# Mutating an antibody Fv against a PucR helix-turn-helix protein

The Fv covered a patch of helices and loops on an actinomycete PucR C-terminal helix-turn-helix domain-containing protein. That surface included an acidic stretch, a cluster of nonpolar helical side chains and a loop with exposed backbone.

Target: MIGPVIAASLGPGPVLRRGGNWAGWSGLPPDRLAGRLTECLRALPAPCSAGVGAQAADLSGMEESLLGAEAAALVSPAGVVARADRLGPARLLAALPAGVLRAQARVILGPLLAVDREGTLLETLAAVLDEGGASRAADRLGVHRNTVTTRLDRIRAAGFDVDDPATRLALHLACHVLR

Starting Fv: VH: EVQLQQSGAELVKPGASVKLSCTASGFSITKYRMHWVKQRPEQGLEWIGRISTFVGKIKYDPKFQGKATITADTSSNTAYLQLSSLTSEDTAVYYCARNESLHYWGQGTTLTVSS VL: DIVLTQSQKFMSTSVGDRVSVTCKASQNVGSNLAWYQQKPGQSPKALIYSASYRNSGVPDRFTGSGSGTDFTLTISNVQSEDLAEYFCQQNYDSILTFGGGTKLEIK

In silico complex, binder last:
């Protein structure tokens, strides 16, 4: 029931379905479009979020604007319209295609998950990557730093090294999407 | 500041079910283990179980298997404890707590099961 | 299940004294033991983790010691506000257990 309401509120432009979302475009400036979408969200029978892309100068800019709108919608709380041109850096991670990435993260971390029945090593890996060091990770986990160091040795034995700059970003991203 | 705000006192009849809540502020429950602990007068502290939404694991003490159901709603940053088939033995104060070593505790919810 | 035994249920002491609360585990738990303080009408407060490390904000007069099966919480220079029940807790096993508690009374 979301598509027709959005299309009517956005004006006469086309409406597309993208992933789990509905998308459309408008000739309105982003602030005016955000206002119209806020009204639309109030009219919906279920909680939804929406995103508004940056204003585009041509058709190639429209594609970028739509992708930005989709990313903004994914980070937006229900009933809120987010603007892509106002996203904070940390909210970009919430816009990632979590379902696909989560499946790949499980494959990537498979050797660790196979020996980590209680999830303790995965929790420790995530904490070290999030906090940037064993001491701050220990504080977050509520254990002594030596416990973290011992767990990092076990994580390394499973094939994962938090100190390897070639893979650190991918490991950190994998931990993020599993959340 | 880290806070765990628990739902208010409950008075319920035997045989009913109840769902207690623990809402976190100052941190995301997706990053920490969340625990439930039962305390009856004269009987000390009993660990019920824990949930880690990050790794998708829930663990119960076998004594509470079938009695307790731990869930979480990451969008509201809230952990839940549901207790079924209530008896007088379920009358207690229930705490939620955070971390492997239970560094932070909620204020407790008093549950009274009485006819 | 790992059983934690606090053999003294009650202890009485005076301000300025030194008191030791003991906890014995039914099997080796290494250093995976914590201590909690619960004052009347309050939630438990974490004192010691990993057998011997104080949580932030815990006074130096609280010290934890021991490993394996025998653990001790020592309170030196006892203060009137230390009136509380003290619990040990192990997190070696995936199922956490608590000791029965020791109530410290201060005359």

All structures and binding outcomes here were predicted computationally, not measured. Numbering is sequential along each chain. Binder residues are labelled heavy or light, and unlabelled residues belong to the target.

1. Against the starting Fv, heavy V55A was predicted to make a better binder, and it became the current lead. In CDR-H2, the valine had rested on Gly119 and Leu122, whereas alanine met Gly119 and Glu123. The smaller side chain may have let the loop settle more comfortably against the helix.

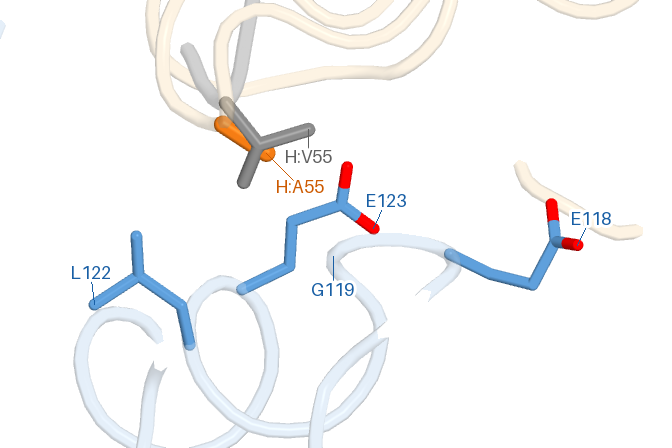
Heavy V55A near Gly119, Leu122 and Glu123, with the old side chain gray, the new one orange and target residues blue. Throughout, dashed lines are the polar contacts of just the one model drawn; the text follows the consensus of the predictions, so the two can differ.

2. The heavy S52I + light Y53I mutant had higher predicted affinity than the current lead and replaced it. Heavy Ile52 in CDR-H2 traded a hydrogen bond to Glu123 for packing against Gly119, where the absence of a side chain leaves room for a nonpolar neighbour. Light Ile53 in CDR-L2 lost the tyrosine's hydrogen bond to His144 and only grazed that residue. This mutant alone could not apportion the credit.

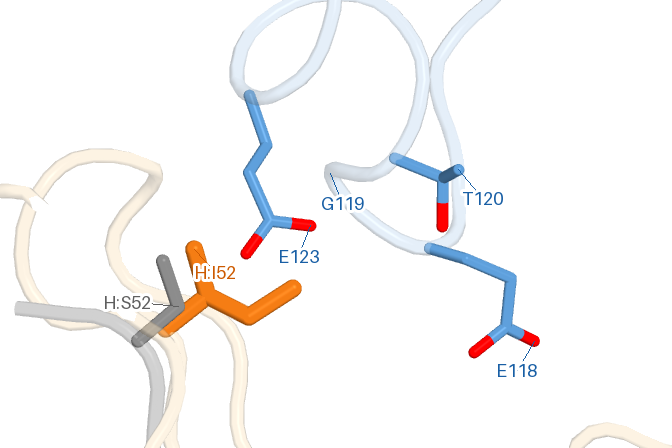
Heavy S52I beside target Glu118, Gly119, Thr120 and Glu123.

3. When light N55H was introduced, modelled binding was essentially unchanged, and the current lead stayed. Neither asparagine nor histidine at this CDR-L2 position made lasting contact with the target.

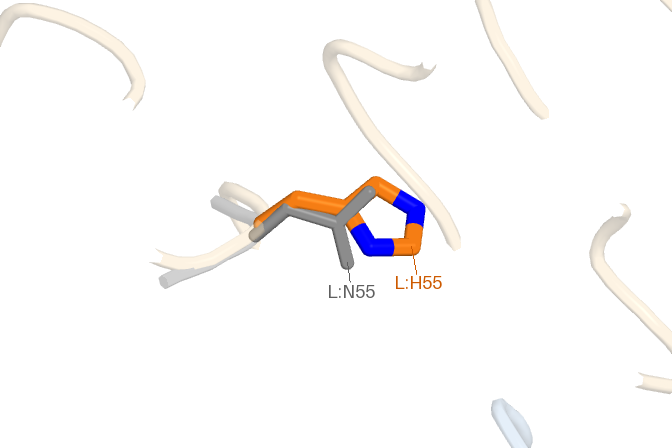
Light N55H, with no target residue near enough to draw.

4. Against the current lead, heavy K31D + F54W + K57Y was predicted to give a far poorer binder and was dropped. Heavy Asp31 in CDR-H1 gained salt bridges to Arg140 and Arg179, but lost a backbone hydrogen bond to Arg140 and approached the like-charged Asp130. In CDR-H2, heavy Trp54 kept the phenylalanine's partners except Glu123, and heavy Tyr57 added Gly119. Repulsion or extra bulk could have outweighed the new salt bridges.

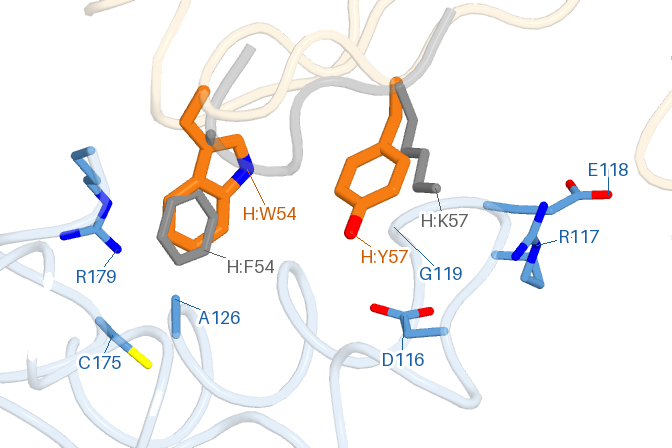
Heavy F54W + K57Y with target Arg117, Glu118, Gly119, Ala126, Cys175 and Arg179.

5. The computed affinity of heavy F54W + light Y49R was far below that of the current lead, which was kept. The tryptophan lost contact with Ala126 and Cys175. In the framework, light Arg49 replaced a hydrogen bond to Asp139 with a salt bridge but gave up Val143. Both mutants containing heavy Trp54 fared badly, suggesting an oversized ring, although it was never tested alone.

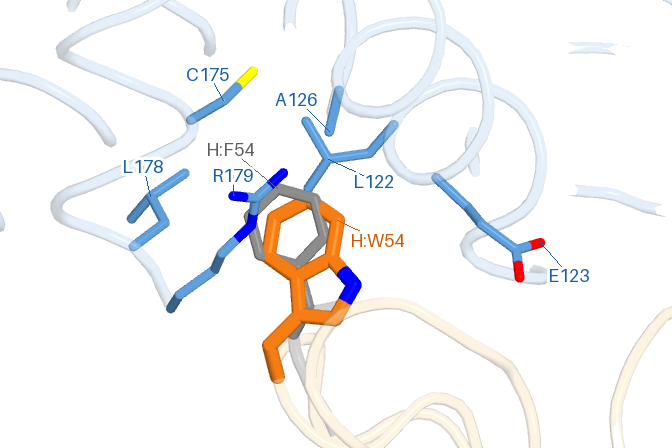
Heavy F54W with target Leu122, Ala126, Cys175, Leu178 and Arg179.

6. With light Y49W + S94D introduced, predicted binding stayed about the same, and neither mutation was retained. Light Trp49 lost the hydrogen bond to Asp139 but still lay against Gly142 and Val143, so that bond appeared dispensable. Light Asp94 in CDR-L3 put a negative charge near Glu118 without evident net cost.

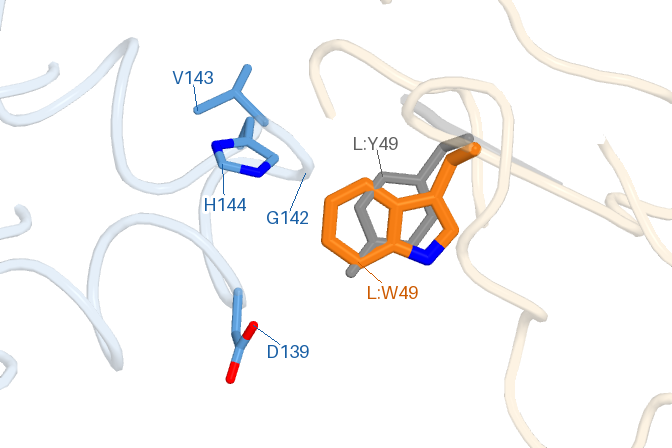
Light Y49W near target Asp139, Gly142 and Val143, with the old binder laid onto the new pose.

7. Heavy Y32H + F54V was predicted to leave the binder about level with the current lead, and was set aside. Heavy His32 in CDR-H1 leaned on Arg140 as the tyrosine had. Heavy Val54 kept Leu122, Leu178 and Arg179 while losing Glu123, Ala126 and Cys175, implying that the nonpolar cluster did not require an aromatic ring.

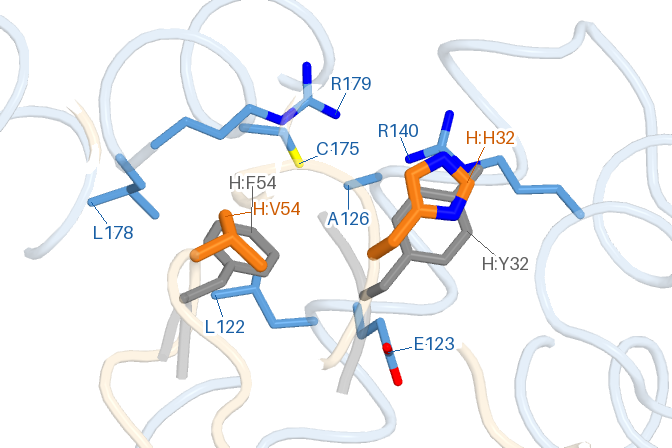
Heavy Y32H + F54V with target Leu122, Arg140, Leu178 and Arg179.

8. The heavy K59N + heavy N99V + light S94D mutant had much lower modelled affinity than the current lead and was discarded. In CDR-H2, heavy Asn59 lost the lysine's salt bridge to Glu118, and the bridge from heavy Arg50 went too, while light Asp94 pressed against that same carboxylate. In CDR-H3, heavy Val99 could not replace the asparagine's hydrogen bond to the Arg140 backbone. These polar losses probably added up.

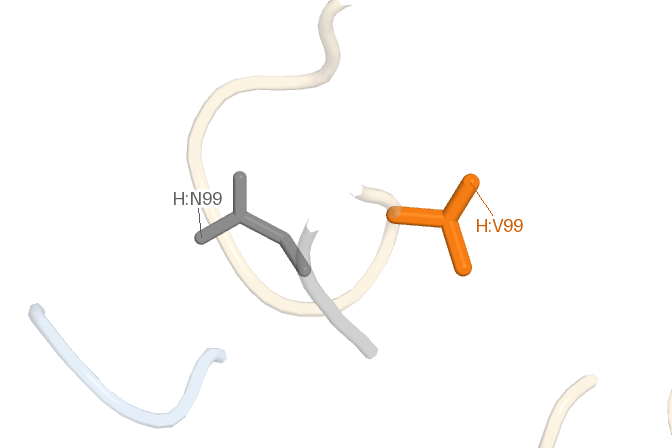
Heavy N99V, with the old binder laid onto the new pose and no target residue near enough to draw.

9. When the reversion heavy I52S was introduced into the current lead, predicted binding weakened, so isoleucine stayed. Serine recovered its hydrogen bond to Glu123 but left Gly119, and heavy Arg50 lost its bond to the Glu118 backbone. This single change supported the isoleucine's contribution to mutant 2: packing here seemed worth more than the serine's hydrogen bond.

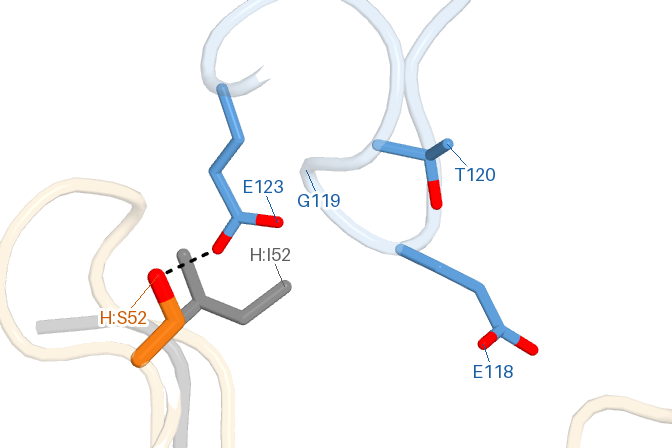
Heavy I52S beside target Glu118, Gly119, Thr120 and Glu123.

10. Against the current lead, heavy R33Q + light Y49L + light S94I was predicted to make a much poorer binder and was dropped. Heavy Gln33 in CDR-H1 still hydrogen-bonded to Glu123, but lacked the arginine's salt bridge to it and its bond to Thr120. Light Leu49 fell out of contact, and although light Ile94 reached Glu118, heavy Arg50 lost its salt bridge there. Poorer charge pairing with the acidic stretch was a plausible contributor.

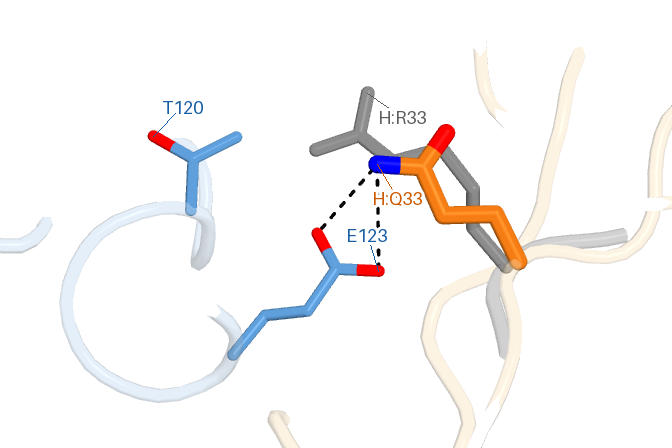
Heavy R33Q with target Thr120 and Glu123.

11. The expected affinity of heavy S101P was far lower than that of the current lead, which stood. Proline in CDR-H3 still touched Gly142 but lost the serine's hydrogen bond to its backbone. Proline has neither a hydroxyl nor an amide hydrogen and also constrains the loop. A new backbone bond from heavy Glu100 to Gly142 apparently could not compensate.

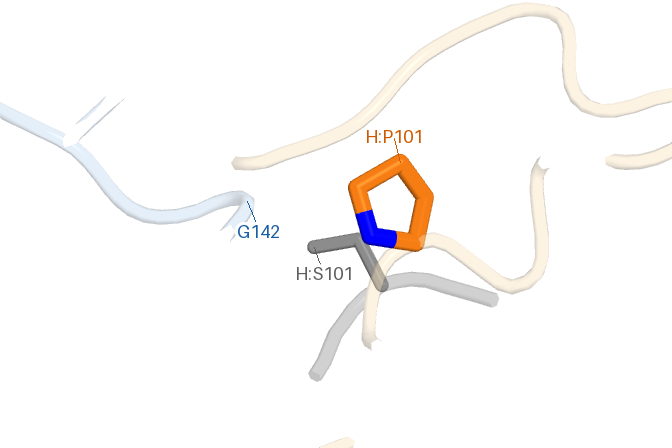
Heavy S101P beside target Gly142.

12. When heavy F54L + heavy H103L + light N32K was introduced, modelled binding improved, and this mutant became the current lead. Heavy Leu54 kept Leu122, Leu178 and Arg179, as valine had. Heavy Leu103 in CDR-H3 largely withdrew from Gly142, and light Lys32 in CDR-L1 exchanged a glancing contact with Thr147 for proximity to the like-charged Arg151. The contacts did not explain the gain, and no single mutation could claim it.

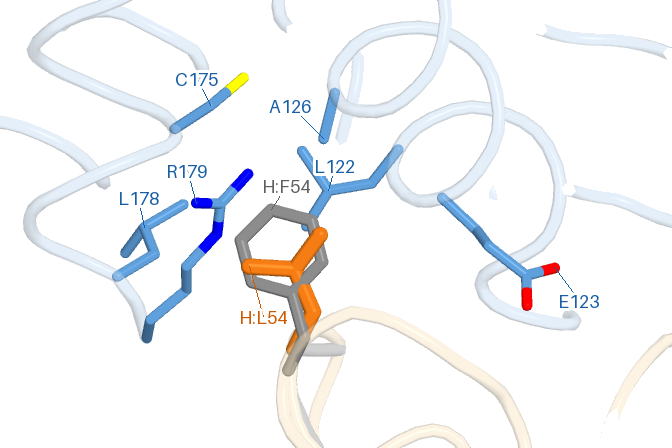
Heavy F54L with target Leu122, Ala126, Cys175, Leu178 and Arg179.

13. Against the current lead, heavy E100K + heavy L103W + light Y49F was predicted to yield a far poorer binder and was rejected. Heavy Glu100 had bridged to Arg151 and bonded backbone to backbone with Leu141. The lysine paired with Asp139 instead, and heavy Asn99 lost its bond to Arg140. Neither new aromatic residue held a contact. The charge reversal may have shifted CDR-H3 along the target loop.

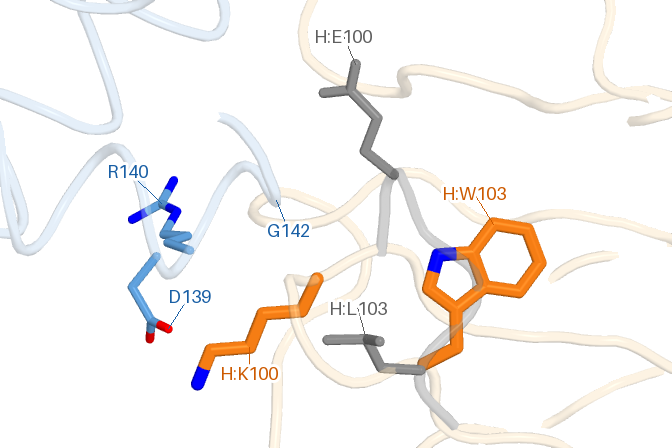
Heavy E100K + L103W near target Asp139, Arg140 and Gly142, with the old binder laid onto the new pose.

14. The predicted affinity of heavy R33L + A55F fell far below that of the current lead, and it was not kept. Heavy Leu33 only brushed Glu123, losing the arginine's salt bridge and hydrogen bonds. Heavy Phe55 left Gly119 for Leu122, Glu123, Ala126 and Leu178. The added nonpolar contact may have crowded the site, or simply failed to repay the polar losses.

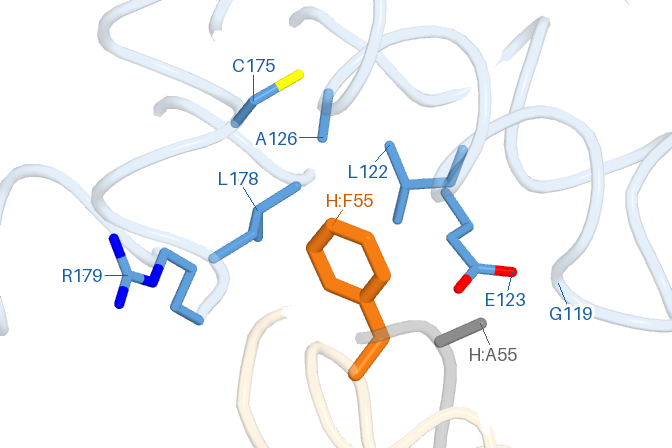
Heavy A55F with target Gly119, Leu122, Glu123, Ala126 and Leu178.

The best design was mutant 12, which carried heavy S52I + F54L + V55A + H103L and light N32K + Y53I. It was predicted to bind far better than the starting Fv, with a confidently modelled interface.

Final Fv: VH: EVQLQQSGAELVKPGASVKLSCTASGFSITKYRMHWVKQRPEQGLEWIGRIITLAGKIKYDPKFQGKATITADTSSNTAYLQLSSLTSEDTAVYYCARNESLLYWGQGTTLTVSS VL: DIVLTQSQKFMSTSVGDRVSVTCKASQNVGSKLAWYQQKPGQSPKALIYSASIRNSGVPDRFTGSGSGTDFTLTISNVQSEDLAEYFCQQNYDSILTFGGGTKLEIK

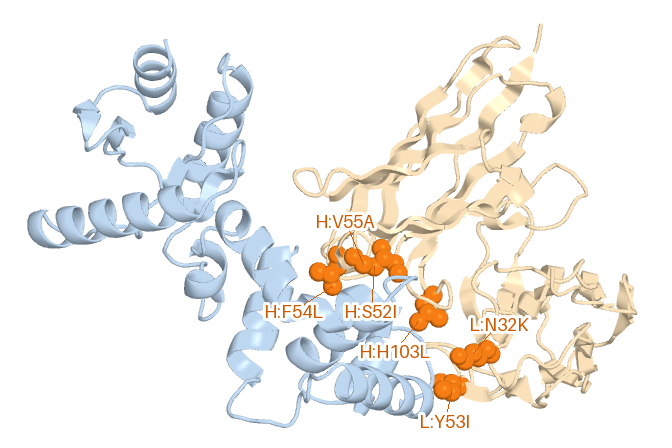
The final complex, with the target pale blue, the binder pale orange and side chains that differ from the start shown as orange spheres.

Against this target, the predictions favored an interface carried mainly by the heavy chain. The acidic stretch suited positive partners: heavy Arg33 for Glu123, and heavy Arg50 and Lys59 for Glu118. The loop from Arg140 to Gly142 suited hydrogen bonds to its backbone from heavy Asn99, Glu100 and Ser101, with the glutamate also pairing with Arg151. Nonpolar contacts did best at modest size, with isoleucine at heavy 52, alanine at heavy 55 and a residue such as leucine at heavy 54. Tyrosine or tryptophan at light 49 covered Gly142 and Val143.

The predictions argued directly against proline at heavy 101 and serine at heavy 52. They also disfavored tryptophan at heavy 54, loss of heavy Arg33, Lys59 or Asn99, and charge reversal at heavy 100, although those warnings came only from combined mutations.